# A minibinder on the helices of a restriction enzyme S subunit

The surface covered by the binder was a helical face of the S subunit of a bacterial type I restriction enzyme. Leucines and phenylalanines lay along it, bordered by polar and charged side chains. All structures and effects on binding described here came from prediction, and none from experiment.

Target sequence: MDDFVMGQVTELQLDRSDWQLVKFGDVAIQQKESVDRENTELTRYVKGEHMGSEDLHLREWGELTDEYLGPAFIRKFEQGDILYGSRRTYLRKVAIAHFDGITSNTTFVIKANEAKLDKRLLPFVMLSEGFAEHSIRNSKGSVNPYINWKDIADYEFLLPPKHQQAKLAELLWAMDEVVENELFLLNILKRSTQNFFENRVCEAHGEKVFLSEVLIPKNEKSAVPHMRDRYIGLENVESGAFFCTDFSDSSSAEAQCNCIDEGDLCYSKLRPYLDKAFIATFDAVSSTELLVYKTRHVSKAYVLHIFHSKSFINYISGKGFGTKMPRVNHKIIGEFSIKIIPDESDLLKEMARFQDLEFKLNVKLRNSKSLQKSLINQIF

Starting binder: MTNKEFLKYLSKNFSKKEFKGLLILLLEFYDDPEEYREDLKEVEPELVKELDKYSDEEFEELKNF

Folding the sequences together gives this model.
Amino acid sequence: MDDFVMGQVTELQLDRSDWQLVKFGDVAIQQKESVDRENTELTRYVKGEHMGSEDLHLREWGELTDEYLGPAFIRKFEQGDILYGSRRTYLRKVAIAHFDGITSNTTFVIKANEAKLDKRLLPFVMLSEGFAEHSIRNSKGSVNPYINWKDIADYEFLLPPKHQQAKLAELLWAMDEVVENELFLLNILKRSTQNFFENRVCEAHGEKVFLSEVLIPKNEKSAVPHMRDRYIGLENVESGAFFCTDFSDSSSAEAQCNCIDEGDLCYSKLRPYLDKAFIATFDAVSSTELLVYKTRHVSKAYVLHIFHSKSFINYISGKGFGTKMPRVNHKIIGEFSIKIIPDESDLLKEMARFQDLEFKLNVKLRNSKSLQKSLINQIF
Amino acid sequence: MTNKEFLKYLSKNFSKKEFKGLLILLLEFYDDPEEYREDLKEVEPELVKELDKYSDEEFEELKNF
């Protein structure tokens, strides 16, 4: 049944007659063990920035030897533990550790009470809307909301009997596998797309030029009050995306902005390793961190594929000024060598096929995630 | 490139199991499902029977996404 239509509401046929009201604190255990950072073999740490919203899979972590880590990072976790951020609970950060490590003392480390709850279900209880709404409602403070263990321990939900728990866990983890497989395919496709582009350019005959010879910087500024309605900040730009469809109201921008016309090529000079570049599909004002370009001799689409290419990202990631927030400029970008090829139009038509497949796979992924969310909320 | 050449490229870059995950999505690149079936016979012949596992109703539902 993994191949059923996604995006439609699927109604589970659940017999809830034996379900019992429980408190979260009766089925989950907070682990409060600390490590001595001077005398541990643990080498990895997790902070809130490493955890995705509504993503059980921990995809990023840090190495203790690579950077200074503040004194609050003493909470021990083990493989299989659930990490839950006690701050900004509206972000809904719940992750399952797949290694032993250290986290902040503001992160809950949670295990199932296996006498009462199948441990495979605990993450899905925590991803439910009911759990999230309870956590948000019981959070304290205004700027940086937080929740205590006591508050989430009081959350009440209906718990199925253990044999039904096992079946529901199998269903939910099978759905998770569908989502993970689709994400894995998308990542392979993105890399195959990048390789296709780079190989075709590498193999093509063509004149080598610097980007400075094909980029035409736009320097048009907008002062407050802005005449354009839409604002694009860096938070609106998705890494690796070809277009930017998100924006804010320009009335919220209280500083000078860049002007972006529909069709302009935009590149984020801040933290270039984040790979934020796009072609505008509407007029806007923007953060001054977005460099705005026209092109000559090559299309904007061709240059955008170059900006997203592995070769350019490798080049540019080592060129930033500053330590925490590295920046590049027109000169650094302009010194990258590219090839002007005679069959650019044909290559771009082929790249459009890859982009269309990526779009379709993203739709499938969104539908699978929507079904997963529906199943979680029907159960919990 | 042609639709068949696109399938060949994907076949080279994806394992058989991974390509199976794209199978229905690739149908949407074809106006004619029989043309897709014929190209797939040439590129990934073992996967042609995976198309046969879908009922006509399931197949139409998947095409509408």

The 65-residue binder met this face mainly through its first two helices. Residues numbered above 65 belong to the target, and lower numbers belong to the binder unless stated otherwise. Each mutant was built on and compared with the reference, the best design up to that point.

## 1. F6M/L10F

In the first helix, F6 lay against target R353, F354 and L357, and L10 against L357. The modelled interface deteriorated sharply. F10 reached L189, F354 and L357, but methionine at position 6 lost L357, as did L26. Moving the ring along the helix may have disturbed the fit around this leucine.

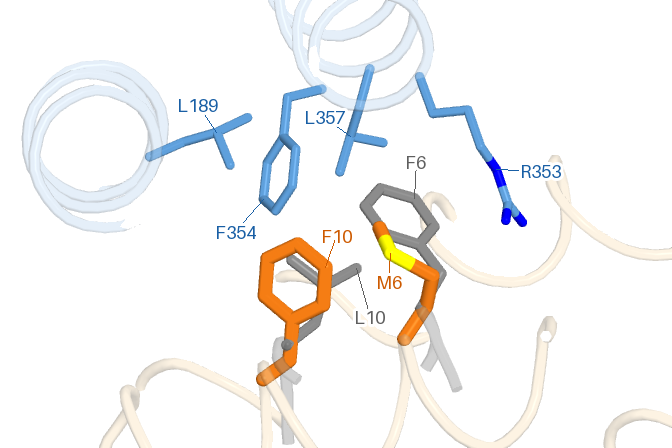
F6M/L10F beside target L189, R353, F354 and L357, with old side chains gray, new ones orange and target residues blue. Throughout, dashed lines are the polar contacts of just the one model drawn; some don't hold up in repeat predictions, and the text doesn't count them.

## 2. T2L/F14W

The backbone of T2 hydrogen-bonded to R353, while F14, in the loop after the first helix, covered L185, I188 and L189. With both replaced, the modelled interface deteriorated so far that no reliable pose emerged. Tryptophan may have been too bulky, though its effect was not isolated.

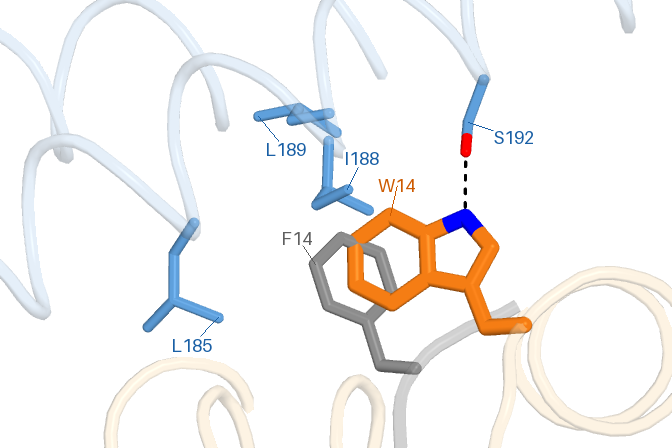
F14W with target L185, I188, L189 and S192.

## 3. Y9W/F14V

Y9, in the first helix, touched F196 and F354 and hydrogen-bonded to the S192 backbone; F14 occupied its aliphatic patch. The modelled interface held level, and the reference was kept. In a shifted pose, W9 spread over S192, N195, F196 and F354, while V14 only grazed the target. The larger ring and a new salt bridge from E18 to R191 may have offset the lost packing.

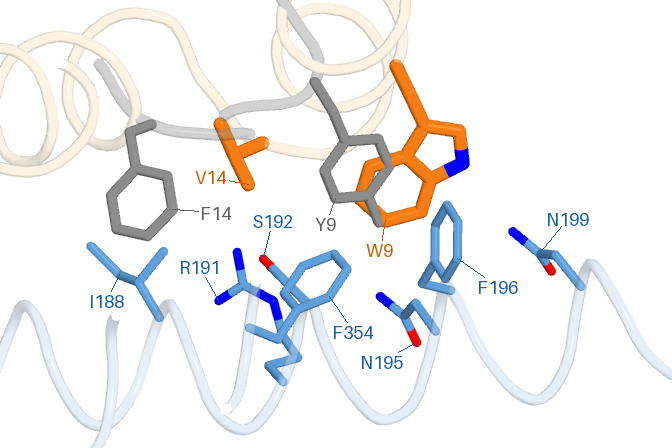
Y9W/F14V among target I188, R191, S192, N195, F196 and F354.

## 4. N3D/Y9D

N3 hydrogen-bonded to R353, and Y9 rested on F196 and F354. A severe deterioration of the modelled interface followed, leaving the binder's placement uncertain. Aspartate can pair with arginine, but at position 9 it probably set a charge against aromatic rings.

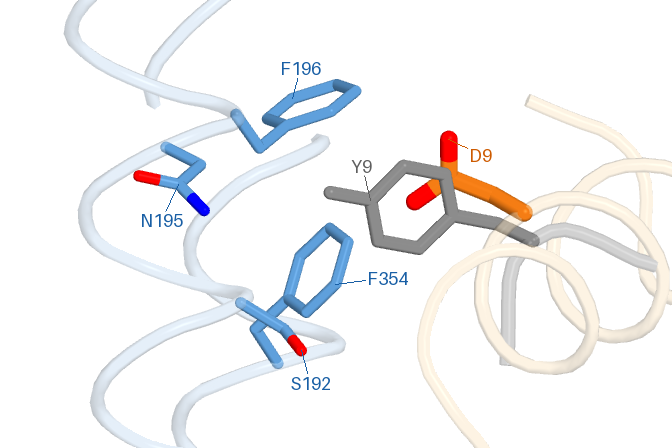
Y9D near target S192, N195, F196 and F354.

## 5. G21V/E44N

G21, in the second helix, made a backbone hydrogen bond to K364; the loop residue E44 had no lasting target contact. The modelled interface deteriorated. V21 gained L185 but lacked the hydrogen bond, and E18 left F184, suggesting that the added side chain unsettled nearby packing.

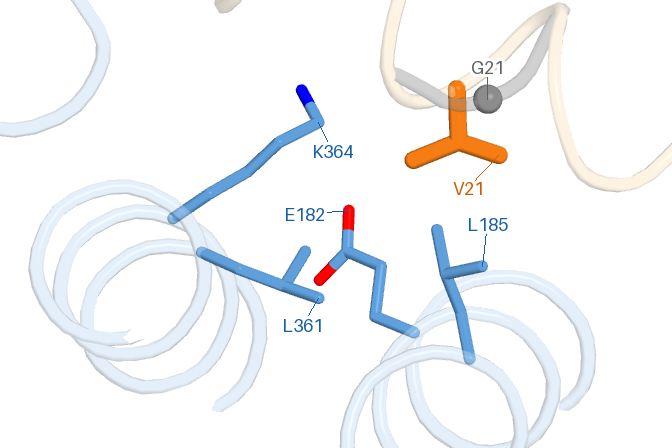
G21V with target E182, L185, L361 and K364.

## 6. L22I/E28Q

In the second helix, L22 brushed L185, L357 and L361, and E28 formed a salt bridge with K360. The modelled interface improved, and this mutant became the reference. I22 remained marginal, while Q28 lay against D356 and K360, and the backbones of K63 and F65 gained hydrogen bonds to K360. A neutral amide may have suited the neighboring acid D356 and freed the lysine for the binder's tail, although L22I could also have contributed.

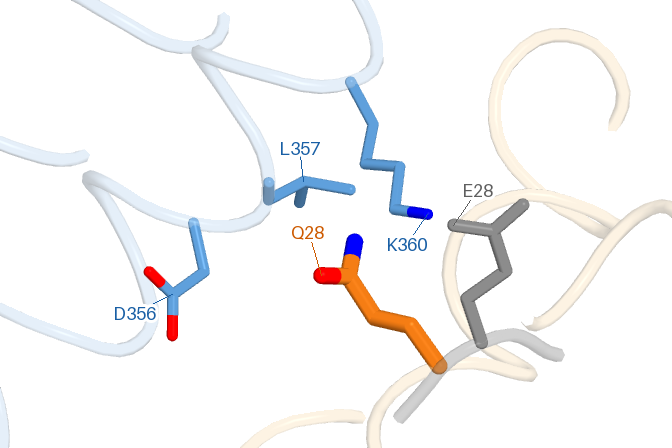
E28Q beside target D356, L357 and K360.

## 7. I22W/F65M

I22 skimmed the three target leucines, and the terminal F65 touched V363 while bonding to K360 through its backbone. These edits made the modelled interface deteriorate. W22 pressed on L185, I188 and L357, but M65 moved to the target's M6, and T2 lost its bond to R353. The central packing apparently did not repay the losses at both ends.

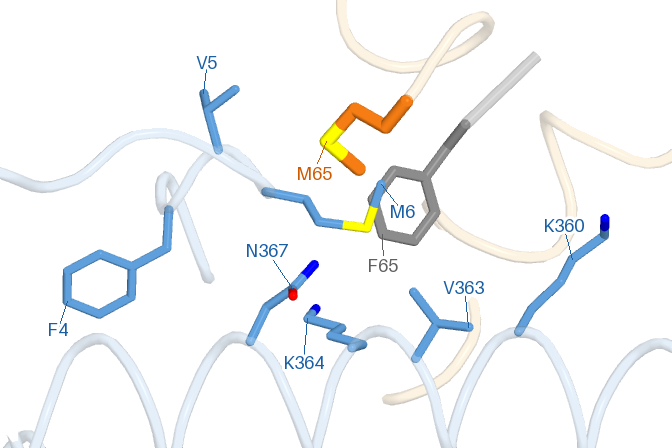
F65M with target V5, M6, K360, V363 and K364.

## 8. N3L/Y54F

N3 supplied a hydrogen bond to R353, whereas Y54 sat in a loop without steady target contact. The modelled interface deteriorated greatly. The binder shifted, bringing L3 onto F354 and F6 over to L185, I188 and L189, while M1 and T2 lost their bonds to R353. The asparagine may have helped hold the first helix in register.

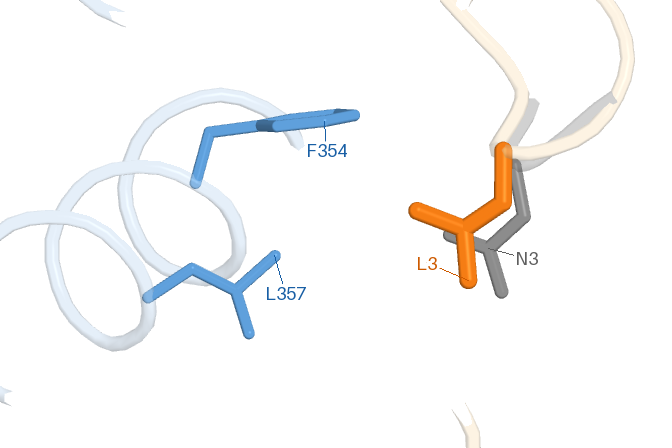
N3L near target F354 and L357, with the old binder laid onto the new pose.

## 9. Y9F/G21K

Y9 now hydrogen-bonded to the backbones of both S192 and F196, and G21 lay just within reach of L185. Here the modelled interface deteriorated. F9 kept the ring contacts but had no hydroxyl to bond with, a plausible cost. K21 also settled on L185, and L25 lost K360.

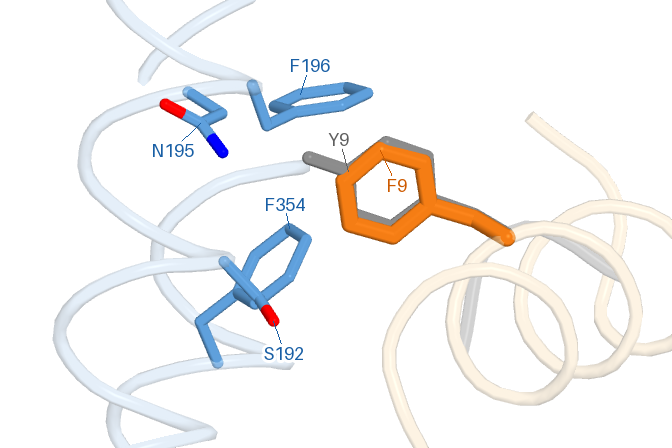
Y9F with target S192, N195, F196 and F354.

## 10. G21V/L62F

G21 made only slight contact with L185, as did L62, in the last helix, with K360. The result was a steep deterioration of the modelled interface. V21 met L185 and the F62 backbone bonded to K360, but M1 and Y9 each lost a hydrogen bond. Added bulk may have pulled the binder away from those anchors.

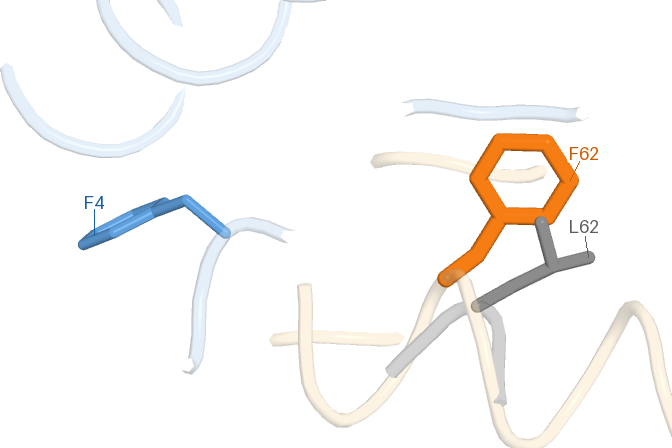
L62F beside the target's F4.

## 11. K16E/L27M

K16 and L27, both in the second helix, had no steady contact with the target. The modelled interface improved, and both edits passed into the reference. Neither new residue engaged the target, so the contacts did not explain the gain. One possibility was that glutamate favored the positive end of the helix dipole.

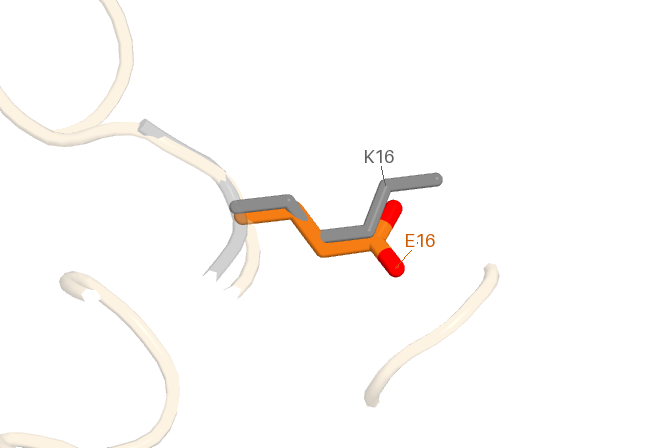
K16E, with no target residue close enough to draw.

## 12. F29L/F65W

F29, in the second helix, lay across R353, D356 and L357, and F65 against K360 and V363. The modelled interface deteriorated drastically, and the binder could not be placed with confidence. Leucine may have covered too little, or tryptophan demanded too much room.

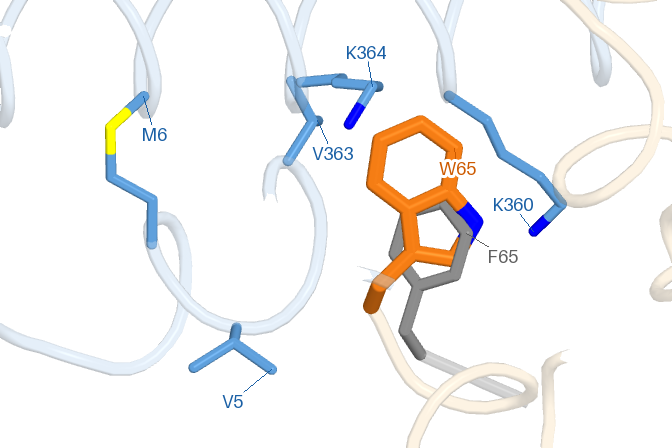
F65W with target V5, M6, K360, V363 and K364.

## 13. F14L/L62I

F14 spanned L185, I188 and L189, while L62 now touched the target's V5. With this pair, the modelled interface deteriorated. L14 merely brushed I188, I62 traded V5 for a backbone bond to K360, and Y9 lost S192. Leucine seemed too small to replace the ring.

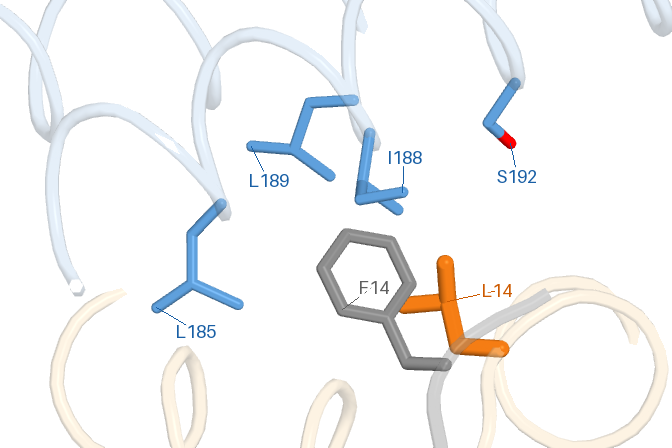
F14L against target L185, I188, L189 and S192.

## 14. F6E/F14W

F6 sat on R353, F354 and L357, and F14 on the aliphatic patch. Deterioration of the modelled interface was severe, with no dependable pose. Glutamate probably suited the largely nonpolar site poorly, despite the arginine. Tryptophan at position 14 had also accompanied a lost pose in mutant 2, so either edit could have been responsible.

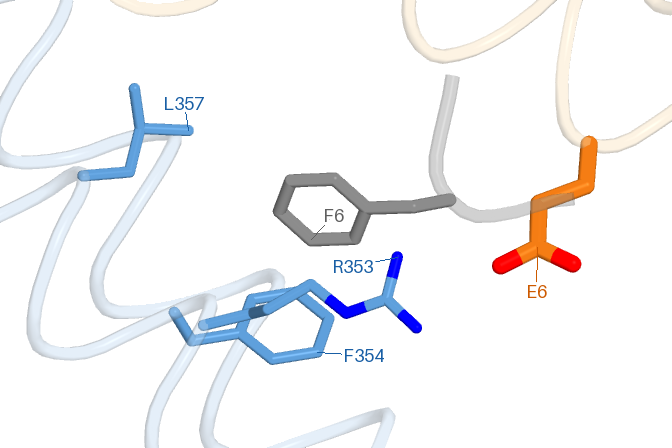
F6E near target R353, F354 and L357, with the mutant laid onto the earlier pose.

## 15. N13A/F14I

N13, late in the first helix, rested on S192, next to F14 and its three aliphatic partners. The modelled interface deteriorated. A13 hardly reached S192, I14 retained only I188, and M1 and T2 each lost a backbone bond. Shrinking both neighbors likely left this end of the helix poorly supported.

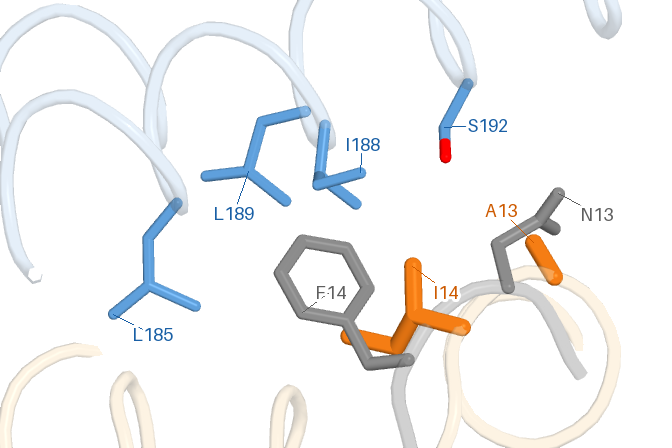
N13A/F14I with target L185, I188, L189 and S192.

## 16. Y9F/E18S

Y9 combined ring packing with its two hydrogen bonds, and E18, in the second helix, lay along F184, L185 and I188. The modelled interface deteriorated heavily. F9 again packed without bonding, S18 scarcely reached its partners, and F65 lost V363. Glutamate's methylene groups had probably provided cover that serine could not.

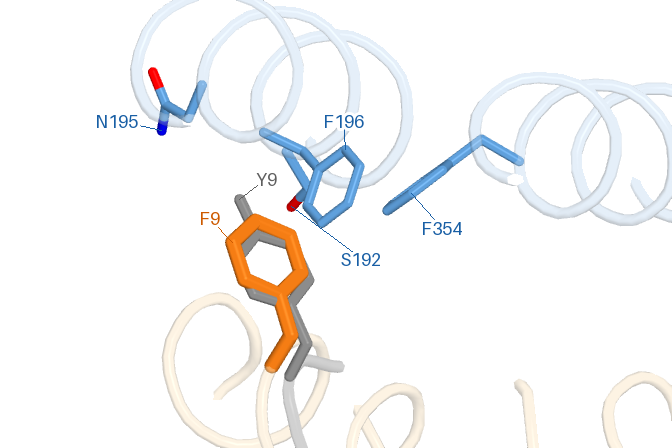
Y9F beside target S192, N195, F196 and F354.

## What the target favors

The best design was mutant 11, carrying K16E/L22I/L27M/E28Q. Its modelled interface was confidently predicted and greatly improved over the start.

Final binder: MTNKEFLKYLSKNFSEKEFKGILILLMQFYDDPEEYREDLKEVEPELVKELDKYSDEEFEELKNF

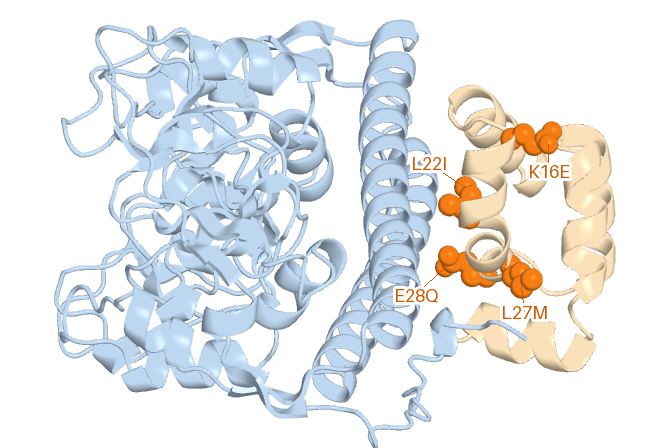
The final complex, with the target pale blue, the binder pale orange and the changed side chains as orange spheres.

Because edits came in pairs, individual preferences remain inferences. The predictions favor phenylalanine at binder positions 6 and 29 around target R353 and L357, with leucines 10, 25 and 26 alongside. They favor another phenylalanine at 14 and a long side chain at 18 over L185 and I188. Position 9 appears to need a ring that can donate a hydrogen bond: tyrosine, or perhaps tryptophan, alongside which valine at 14 was tolerated. At the edges, they favor N3 beside R353, neutral Q28 beside D356 and K360, and a tail that keeps L62 and F65.

They disfavor acids at 6 and 9, tryptophan at 14, and replacing G21 with valine or lysine. Extra hydrophobic contact often came with lost hydrogen bonds elsewhere, and both predicted gains came from modest edits that left the aromatic residues intact.